# A nanobody against a LytTR family regulator

The starting design is a nanobody (VHH) modelled against a LytTR family transcriptional regulator from Parabacteroides, touching it with all three CDR loops and part of the framework. Every structure and binding effect here is inferred by computation, not observed.

Target sequence: MEILILKENSFVCSHKGGLVTFSYEDLVSIECEKPLIRLRLNEMTISIKTTLCNIENHLDVFFVRVNRQVIVNMKYAIQIISNPKEDRIQLKNGLEYKISERKKRNVRLSFLQYV

Starting design: QVQLQESGGGLVQAGGSLRLSCVASGRTDSDETMVWFRQAPGKERKFVAAIRNRFTRYAESVKGRFTISRDNAKNTVHLQMNSLKPEDTAVYYCHSFSFSTFKDYWGKGTQVTVSS

Predicted complex (target, then binder):
């Protein structure tokens, strides 16, 4: 049985046979790969069968979409890596994601307000 | 598709107040983030405040003096600016984005001038 309970500042979900709770502030990134959403924390990943619509109203202004699959919490961003073919965002937990061309301006502006 | 229109700028003496409005017209998303930026002459555009649902954020230089708010019924975002300083002089821009669209929107800006 899979459990997801969305509270105002935290969520409770099933993980490895138990229940865990996290603050939305602990989310580093969200990977949307139907039918799952993968919640990336600093040292843990939780996969839940749900949609972004169910959680997006709880996401602070720090969360921005960087590509079709990924939303990043900009509080965890270290740098934007630019090269001739693509931009990438590097996060404090070691993850990196491509920044889609259409999101490039918003991601850069959002990054600048937190560094 | 979405157009943003700022209003409420003008000339005010230091210590005074202004209320900026940003009206969104056209199709808007329910999950949008609305942001105020400002740009002084010869300087880069800088973050002022943002609102998304119940969440707000302020630049340190405006905390306690500025308040961002939203009237969803009128698709309008406001920036209440109190205790204005000459350093607040800038063109103020409204900006919108969401998780569901790849397009960002900018208003044309409204001038705020704070005289000493």
């Amino acid at each position: 049985m899979e459990i997801l309970i969305l509270k105002e500042n935290s969520f409770v979900c099933s993980h490895k046979g138990g229940l865990v709770t996290f603050s939305y502030e602990d989310l580093v990134s969200i990977e949307c790969e139907k039918p799952l959403i993968r919640l990336r924390l600093n040292e843990m990943t939780i996969s839940i069968k749900t949609t972004l619509c169910n959680i997006e109203n709880h996401l602070d202004v720090f969360f921005v979409r960087v590509n079709r699959q990924v939303i990043v919490n900009m509080k965890y961003a270290i740098q934007i890596i630019s090269n001739p073919k693509e931009d990438r965002i590097q996060l404090k937990n070691g993850l990196e994601y491509k920044i889609s061309e259409r999101k490039k301006r918003n991601v850069r502006l959002s990054f600048l307000q937190y560094v | 598709q979405v157009q943003l229109q700022e209003s409420g700028g003008g000339l005010v003496q230091a210590g005074g107040s202004l209320r900026l409005s940003c009206v969104a017209s056209g199709r808007t998303d329910s999950d949008e983030t609305m942001v105020w930026f400002r740009q002084a002459p010869g300087k880069e555009r800088k973050f002022v405040a943002a609102i998304r649902n119940r969440f707000t954020r302020y630049a340190e230089s405006v905390k306690g003096r500025f308040t961002i708010s939203r009237d969803n019924a009128k698709n309008t975002v406001h920036l209440q600016m109190n205790s204005l300083k000459p350093e607040d002089t800038a063109v103020y821009y409204c900006h919108s984005f969401s998780f569901s669209t790849f397009k960002d929107y900018w208003g044309k800006g409204t001038q705020v001038t704070v005289s000493s």

Numbering is sequential along each chain, not by an antibody scheme, and all mutations are in the binder. CDR2 lies along target residues Glu56 to Phe62, with binder Arg54 reaching to target Glu8, while CDR1 also touches target Glu56. CDR3 spans the target's strand around Val64 and its helix carrying Arg102, Lys103 and Asn106. Framework aromatics rest on target Arg105, Leu109 and Gln113.

Each trial is compared with the reference, the best design so far, which is initially the starting design.

## The aromatic side chains of CDR2 and CDR3

Suppose F55T is introduced. What happens to binding?

Predicted binding decreases sharply. In the reference, Phe55 of CDR2 lies against target His58, Leu59 and Asp60. With threonine, the binder cannot be placed reliably, perhaps because a short, polar side chain cannot cover the surface that the ring does.

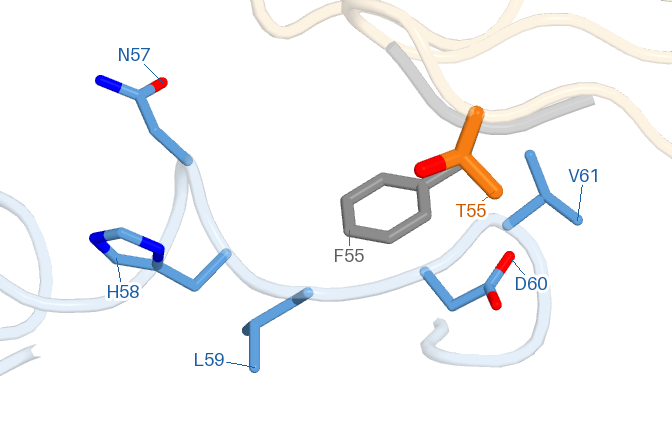
F55T, laid onto the earlier design's pose, with the old side chain gray, the new one orange and target Asn57 to Val61 blue. These views use one predicted model apiece and draw its polar contacts as dashes; a bond that most other predictions lack is treated as absent in the text.

Is F55R/F99M expected to hold the target more firmly than the reference does?

No, it is predicted to hold far less firmly. Besides removing the ring at binder position 55, this replaces Phe99 of CDR3, which nestles among target Glu56, Leu59, Phe63, Val64 and Ile71. No dependable binding arrangement emerges, and the loss cannot be divided between the mutations.

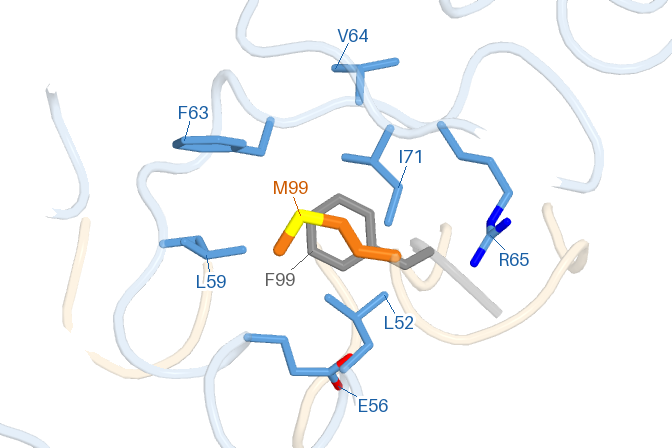
F99M among target residues including Leu59, Phe63, Val64 and Ile71.

Does F99Q disrupt association with the target?

Yes, modelled association is severely disrupted. Binder Phe99 occupies a mostly nonpolar pocket, its backbone hydrogen-bonded to target Arg65, whereas the variant has no well-defined placement. Burying glutamine's amide there would probably cost hydrogen bonds to water that the pocket cannot replace.

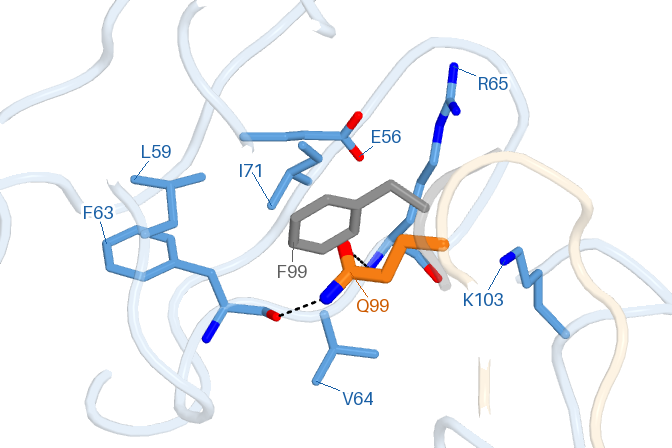
F99Q beside target Leu59, Phe63, Val64, Arg65 and Ile71.

## CDR3 and the basic helix

What is the likely consequence of K103D for target engagement?

Much stronger engagement is predicted. Binder Lys103, in CDR3, has no steady partner, but aspartate forms a salt bridge with target Arg102. Reversing the charge plausibly suits a helix rich in arginine and lysine. K103D is carried forward in the new reference.

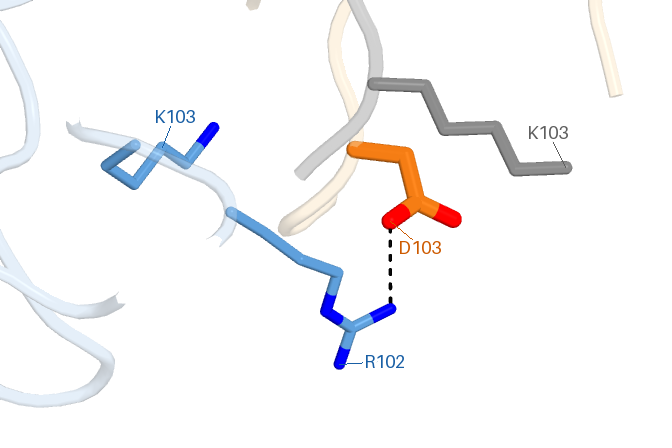
K103D with target Arg102 and Lys103.

Does the D104Q variant still hold onto the target as well as before?

No, its computed hold is far weaker. Binder Asp104 only grazes target Arg102, Lys103 and Asn106, yet glutamine leaves the complex without a trustworthy model. Direct contacts do not explain this, though the loss of longer-range attraction to the basic helix might.

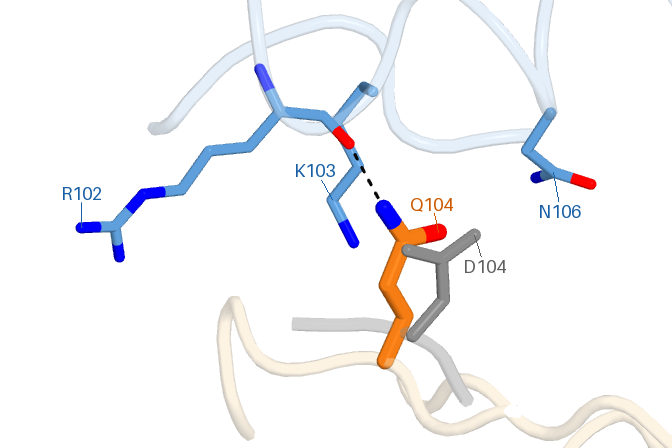
D104Q with target Arg102, Lys103 and Asn106.

## CDR2 and the charges on CDR3

Where does F55I land relative to the reference?

Far below it in predicted binding. Isoleucine keeps the contact with target Asp60 but gives up His58 and Leu59. Binder Arg54 also loses its salt bridge to target Glu8 and its hydrogen bond to that residue's backbone. Hydrophobicity alone seems unable to replace a broad, flat ring.

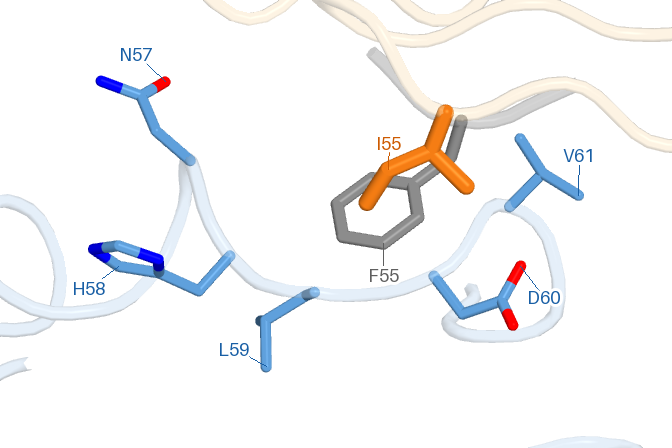
F55I against target His58, Leu59 and Asp60.

What happens to binding if F55T is tried again, now with K103D in place?

Predicted binding again decreases greatly. Of the ring's target partners, threonine retains only Asp60. Binder Arg54 loses its hydrogen bond to the target Glu8 backbone, and binder Phe102 leaves target Ser100, suggesting that the disturbance spreads beyond CDR2.

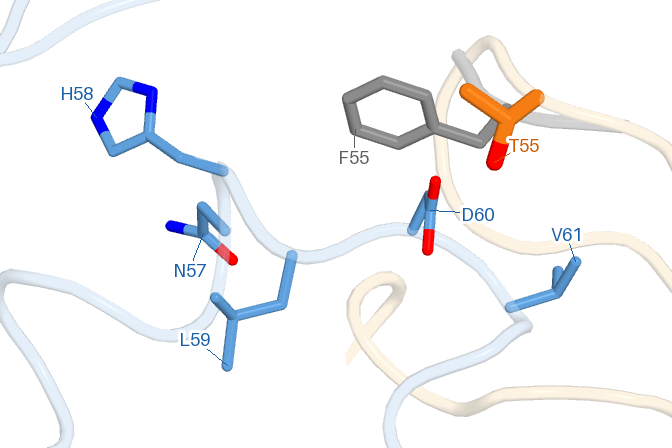
F55T alongside target Asn57 to Val61.

Would D103Q leave the target bound more firmly in the model?

No, less firmly, by prediction. The salt bridge from binder Asp103 to target Arg102 gives way to glancing contact with target Arg102 and Lys103. Aspartate thus outperforms both neutral glutamine and positive lysine, which points to negative charge as the useful property.

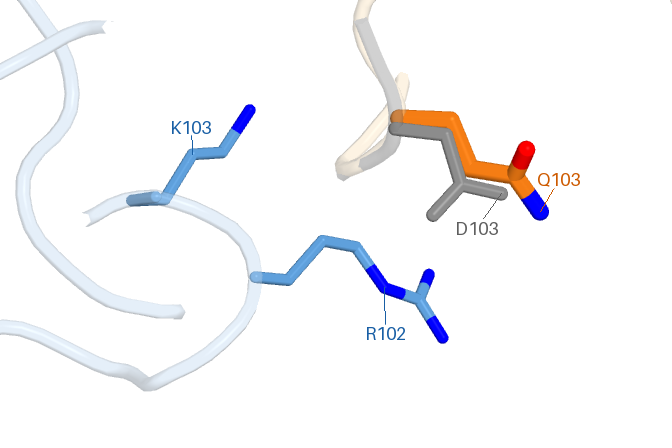
D103Q facing target Arg102 and Lys103.

Does N53T disrupt the binder's association?

No, computed association is essentially unaffected, and the reference stays. Asn53 of CDR2 hydrogen-bonds to the backbone of target Asn57, a residue that threonine merely brushes. Binder Arg54 gains a hydrogen bond to target Asn9, so either that compensates or the original bond contributes little.

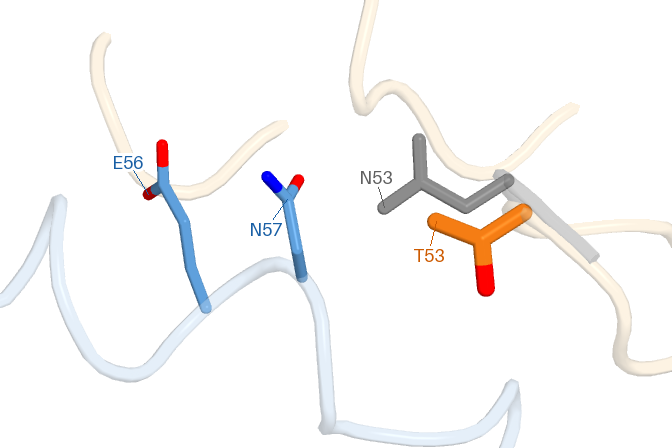
N53T near target Glu56 and Asn57.

How is D103N/D104N likely to affect engagement?

Engagement is expected to be much weaker. In the reference, binder Asp103 pairs with target Arg102 while Asp104 skims the same helix; the variant finds no convincing position. Asparagine nearly matches aspartate in shape, so lost charge is the likely cause, though this trial cannot separate the two positions.

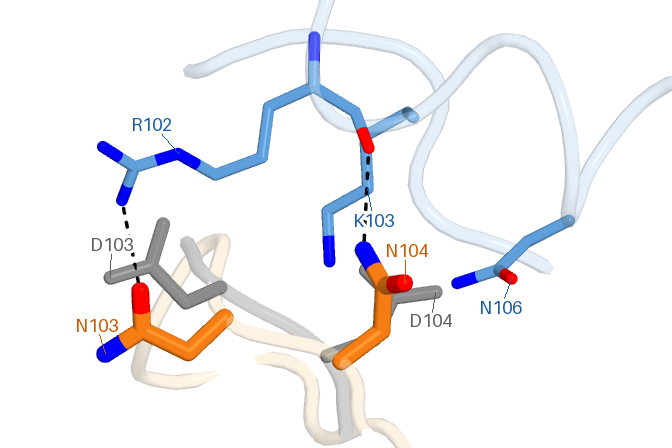
D103N/D104N with target Arg102, Lys103 and Asn106.

## CDR2 beside target Val61 and Phe62

Does F55Y/R57Q hold on as well as the reference?

No, it is predicted to hold on far less well. Binder Tyr55 still covers target His58, Leu59 and Asp60, and binder Gln57, like the arginine before it, rests on target Val61 and Phe62. A positive charge near target Lys75 is even removed. The contacts do not explain the loss, and neither mutation is tested alone.

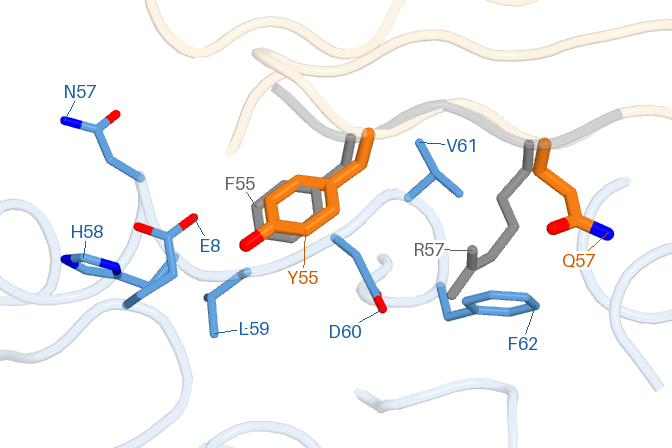
F55Y/R57Q with target Glu8 and Asn57 to Phe62.

Where does R57P fall relative to the reference?

Far below it in the predictions. Binder Arg57 leans on target Val61 and Phe62, but with proline the binder's placement becomes uncertain. Proline restricts the backbone and lacks an amide hydrogen, so it may distort CDR2.

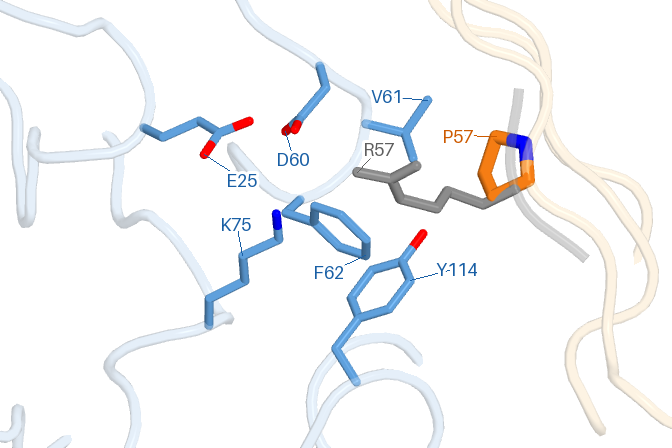
R57P among target residues including Val61, Phe62 and Lys75.

Suppose R57H is introduced. What happens to binding?

Predicted binding increases, and R57H joins K103D in the reference. Histidine gives up target Val61 but stays against Phe62, and the close approach of like charges at target Lys75 disappears. A mostly neutral ring may ease repulsion while still packing well. Neutrality alone is evidently no guarantee, given the proline and glutamine variants.

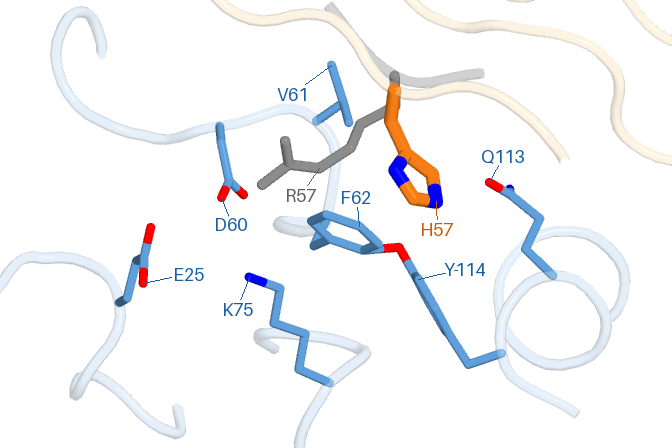
R57H with target Val61, Phe62, Lys75 and Tyr114.

## CDR1, the pocket and the helix

Is D31S/F99L expected to bind the target more firmly than the reference?

Yes, more firmly in the model, and both mutations are carried forward. In CDR1, Asp31 sits against the like-charged target Glu56, whereas serine hydrogen-bonds to it. Binder Leu99 keeps the ring's contacts with target Leu59, Phe63 and Ile71 and the backbone bond to Arg65, trading Leu52 and Glu56 for Val64. Binder Arg54 also gains a hydrogen bond to target Asn9. Relief of repulsion, a better pocket fit or both could account for the gain.

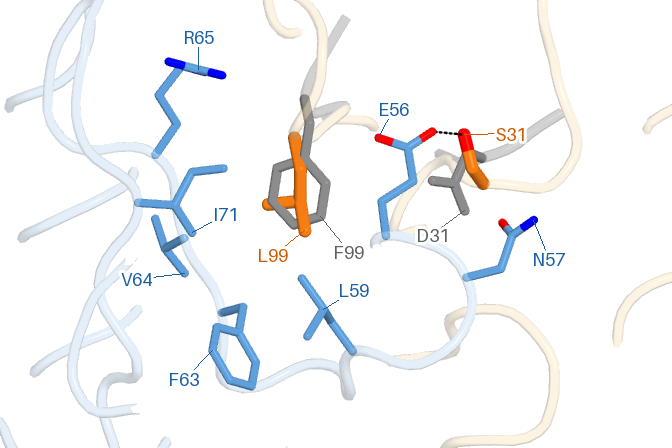
D31S/F99L with target Glu56, Leu59, Phe63, Val64 and Ile71.

Does T33N/D104Q disrupt association?

Yes, predicted association is badly disrupted. Thr33 of CDR1 rests on target Val61, while asparagine makes no lasting contact. Binder Gln104 hydrogen-bonds to the backbone of target Arg102, where aspartate only skims target Lys103 and Asn106. Lost packing and lost charge may together outweigh that bond.

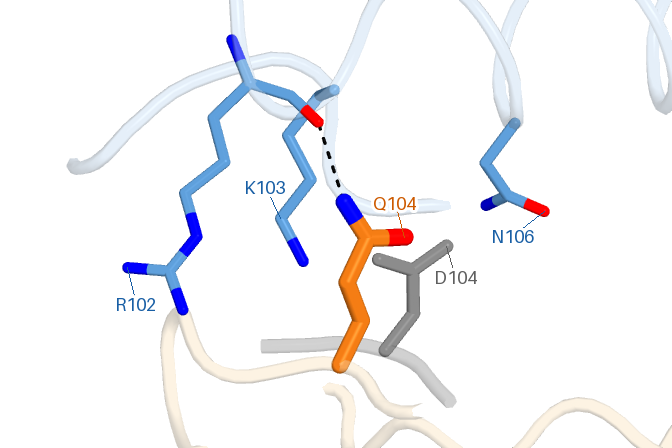
D104Q beside target Arg102, Lys103 and Asn106.

What should D104Q alone do to engagement in this reference?

Weaker engagement is predicted. Glutamine again bonds to the backbone of target Arg102, but binder Asp103 loses its salt bridge to that residue, apparently a poor exchange. The milder setback suggests that T33N adds harm of its own in the previous trial.

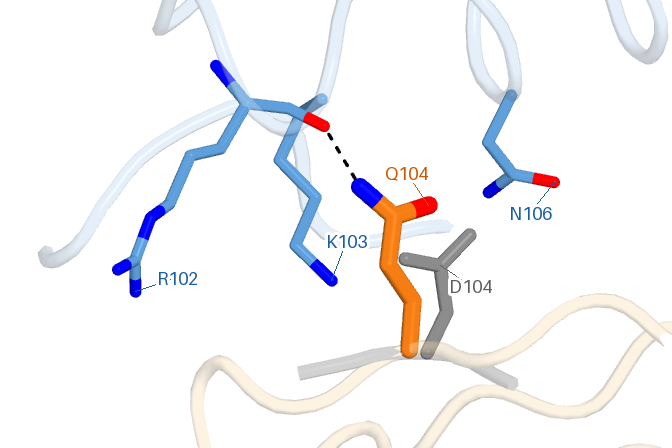
D104Q near target Arg102, Lys103 and Asn106.

## The pocket and the neighboring loop

Does H57R/L99M hold onto the target as well as before?

No, its modelled hold is much weaker. Binder His57 now touches target Phe62 and Tyr114; arginine trades Tyr114 for Val61 and adds a salt bridge to target Asp60. Binder Met99 keeps leucine's contacts except target Val64. The lost packing or methionine's flexibility may outweigh the salt bridge, but neither mutation can be singled out.

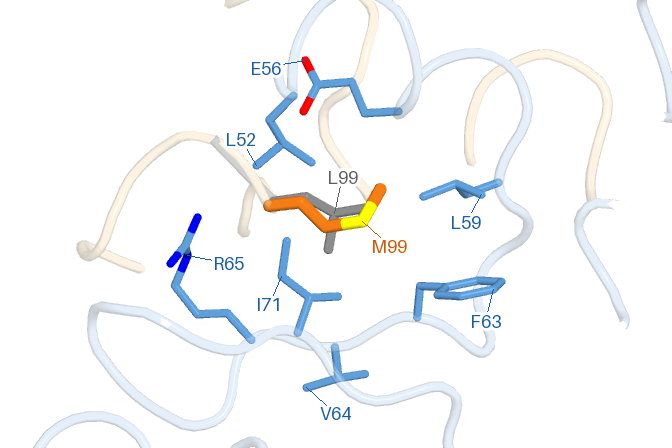
L99M among target Leu59, Phe63, Val64 and Ile71.

Where does F55L land relative to the reference?

Far below it in computed binding. Leucine touches target Asp60 but not His58 or Leu59, and its neighbors' contacts shift. Binder Arg52 swaps a hydrogen bond to the target backbone at Glu56 for bonds at Asp60 and Phe63, and binder His57 gains target Val61. Binder Arg54 loses its packing on target Glu8 and its bond to that backbone. The ring may help seat the whole loop.

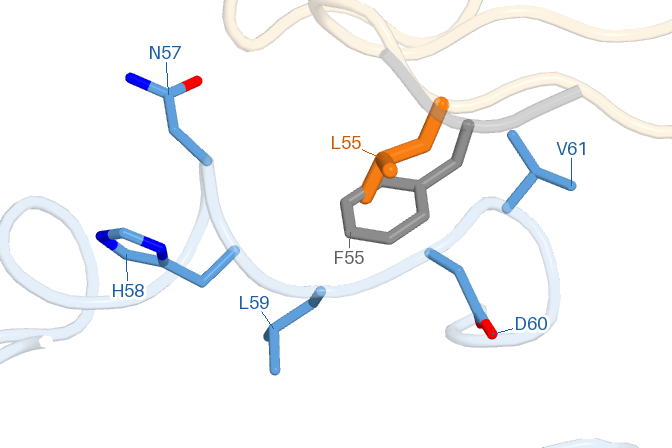
F55L beside target His58, Leu59 and Asp60.

## The whole interface

The best design overall is D31S/R57H/F99L/K103D. It is predicted to bind far better than the start, with a confidently modelled interface.

Final design: QVQLQESGGGLVQAGGSLRLSCVASGRTDSSETMVWFRQAPGKERKFVAAIRNRFTHYAESVKGRFTISRDNAKNTVHLQMNSLKPEDTAVYYCHSFSLSTFDDYWGKGTQVTVSS

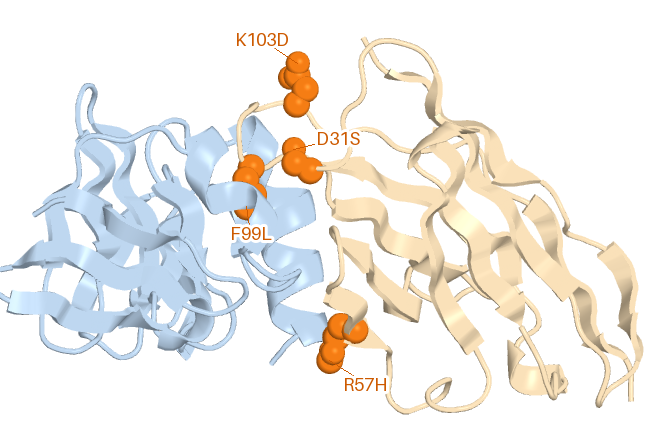
The final complex, with the target pale blue, the binder pale orange and the side chains changed by D31S/R57H/F99L/K103D as orange spheres.

The predictions favor two nonpolar anchors on the binder: phenylalanine at 55, over target His58 to Asp60, and leucine or phenylalanine at 99, in the pocket of target Leu59, Phe63 and Ile71. Around them, they favor matching the local charge. That means aspartates at binder 103 and 104 facing the basic helix, histidine at 57 against target Phe62, and serine at 31 beside target Glu56, although serine is tested only with Leu99. Binder Thr33 appears worth keeping, while position 53 tolerates threonine.

They disfavor nonaromatic replacements at binder 55, glutamine at 99, proline at 57 and neutralizing either CDR3 aspartate. Tyrosine at 55 and methionine at 99 remain suspect, since they appear only in pairs that fare poorly.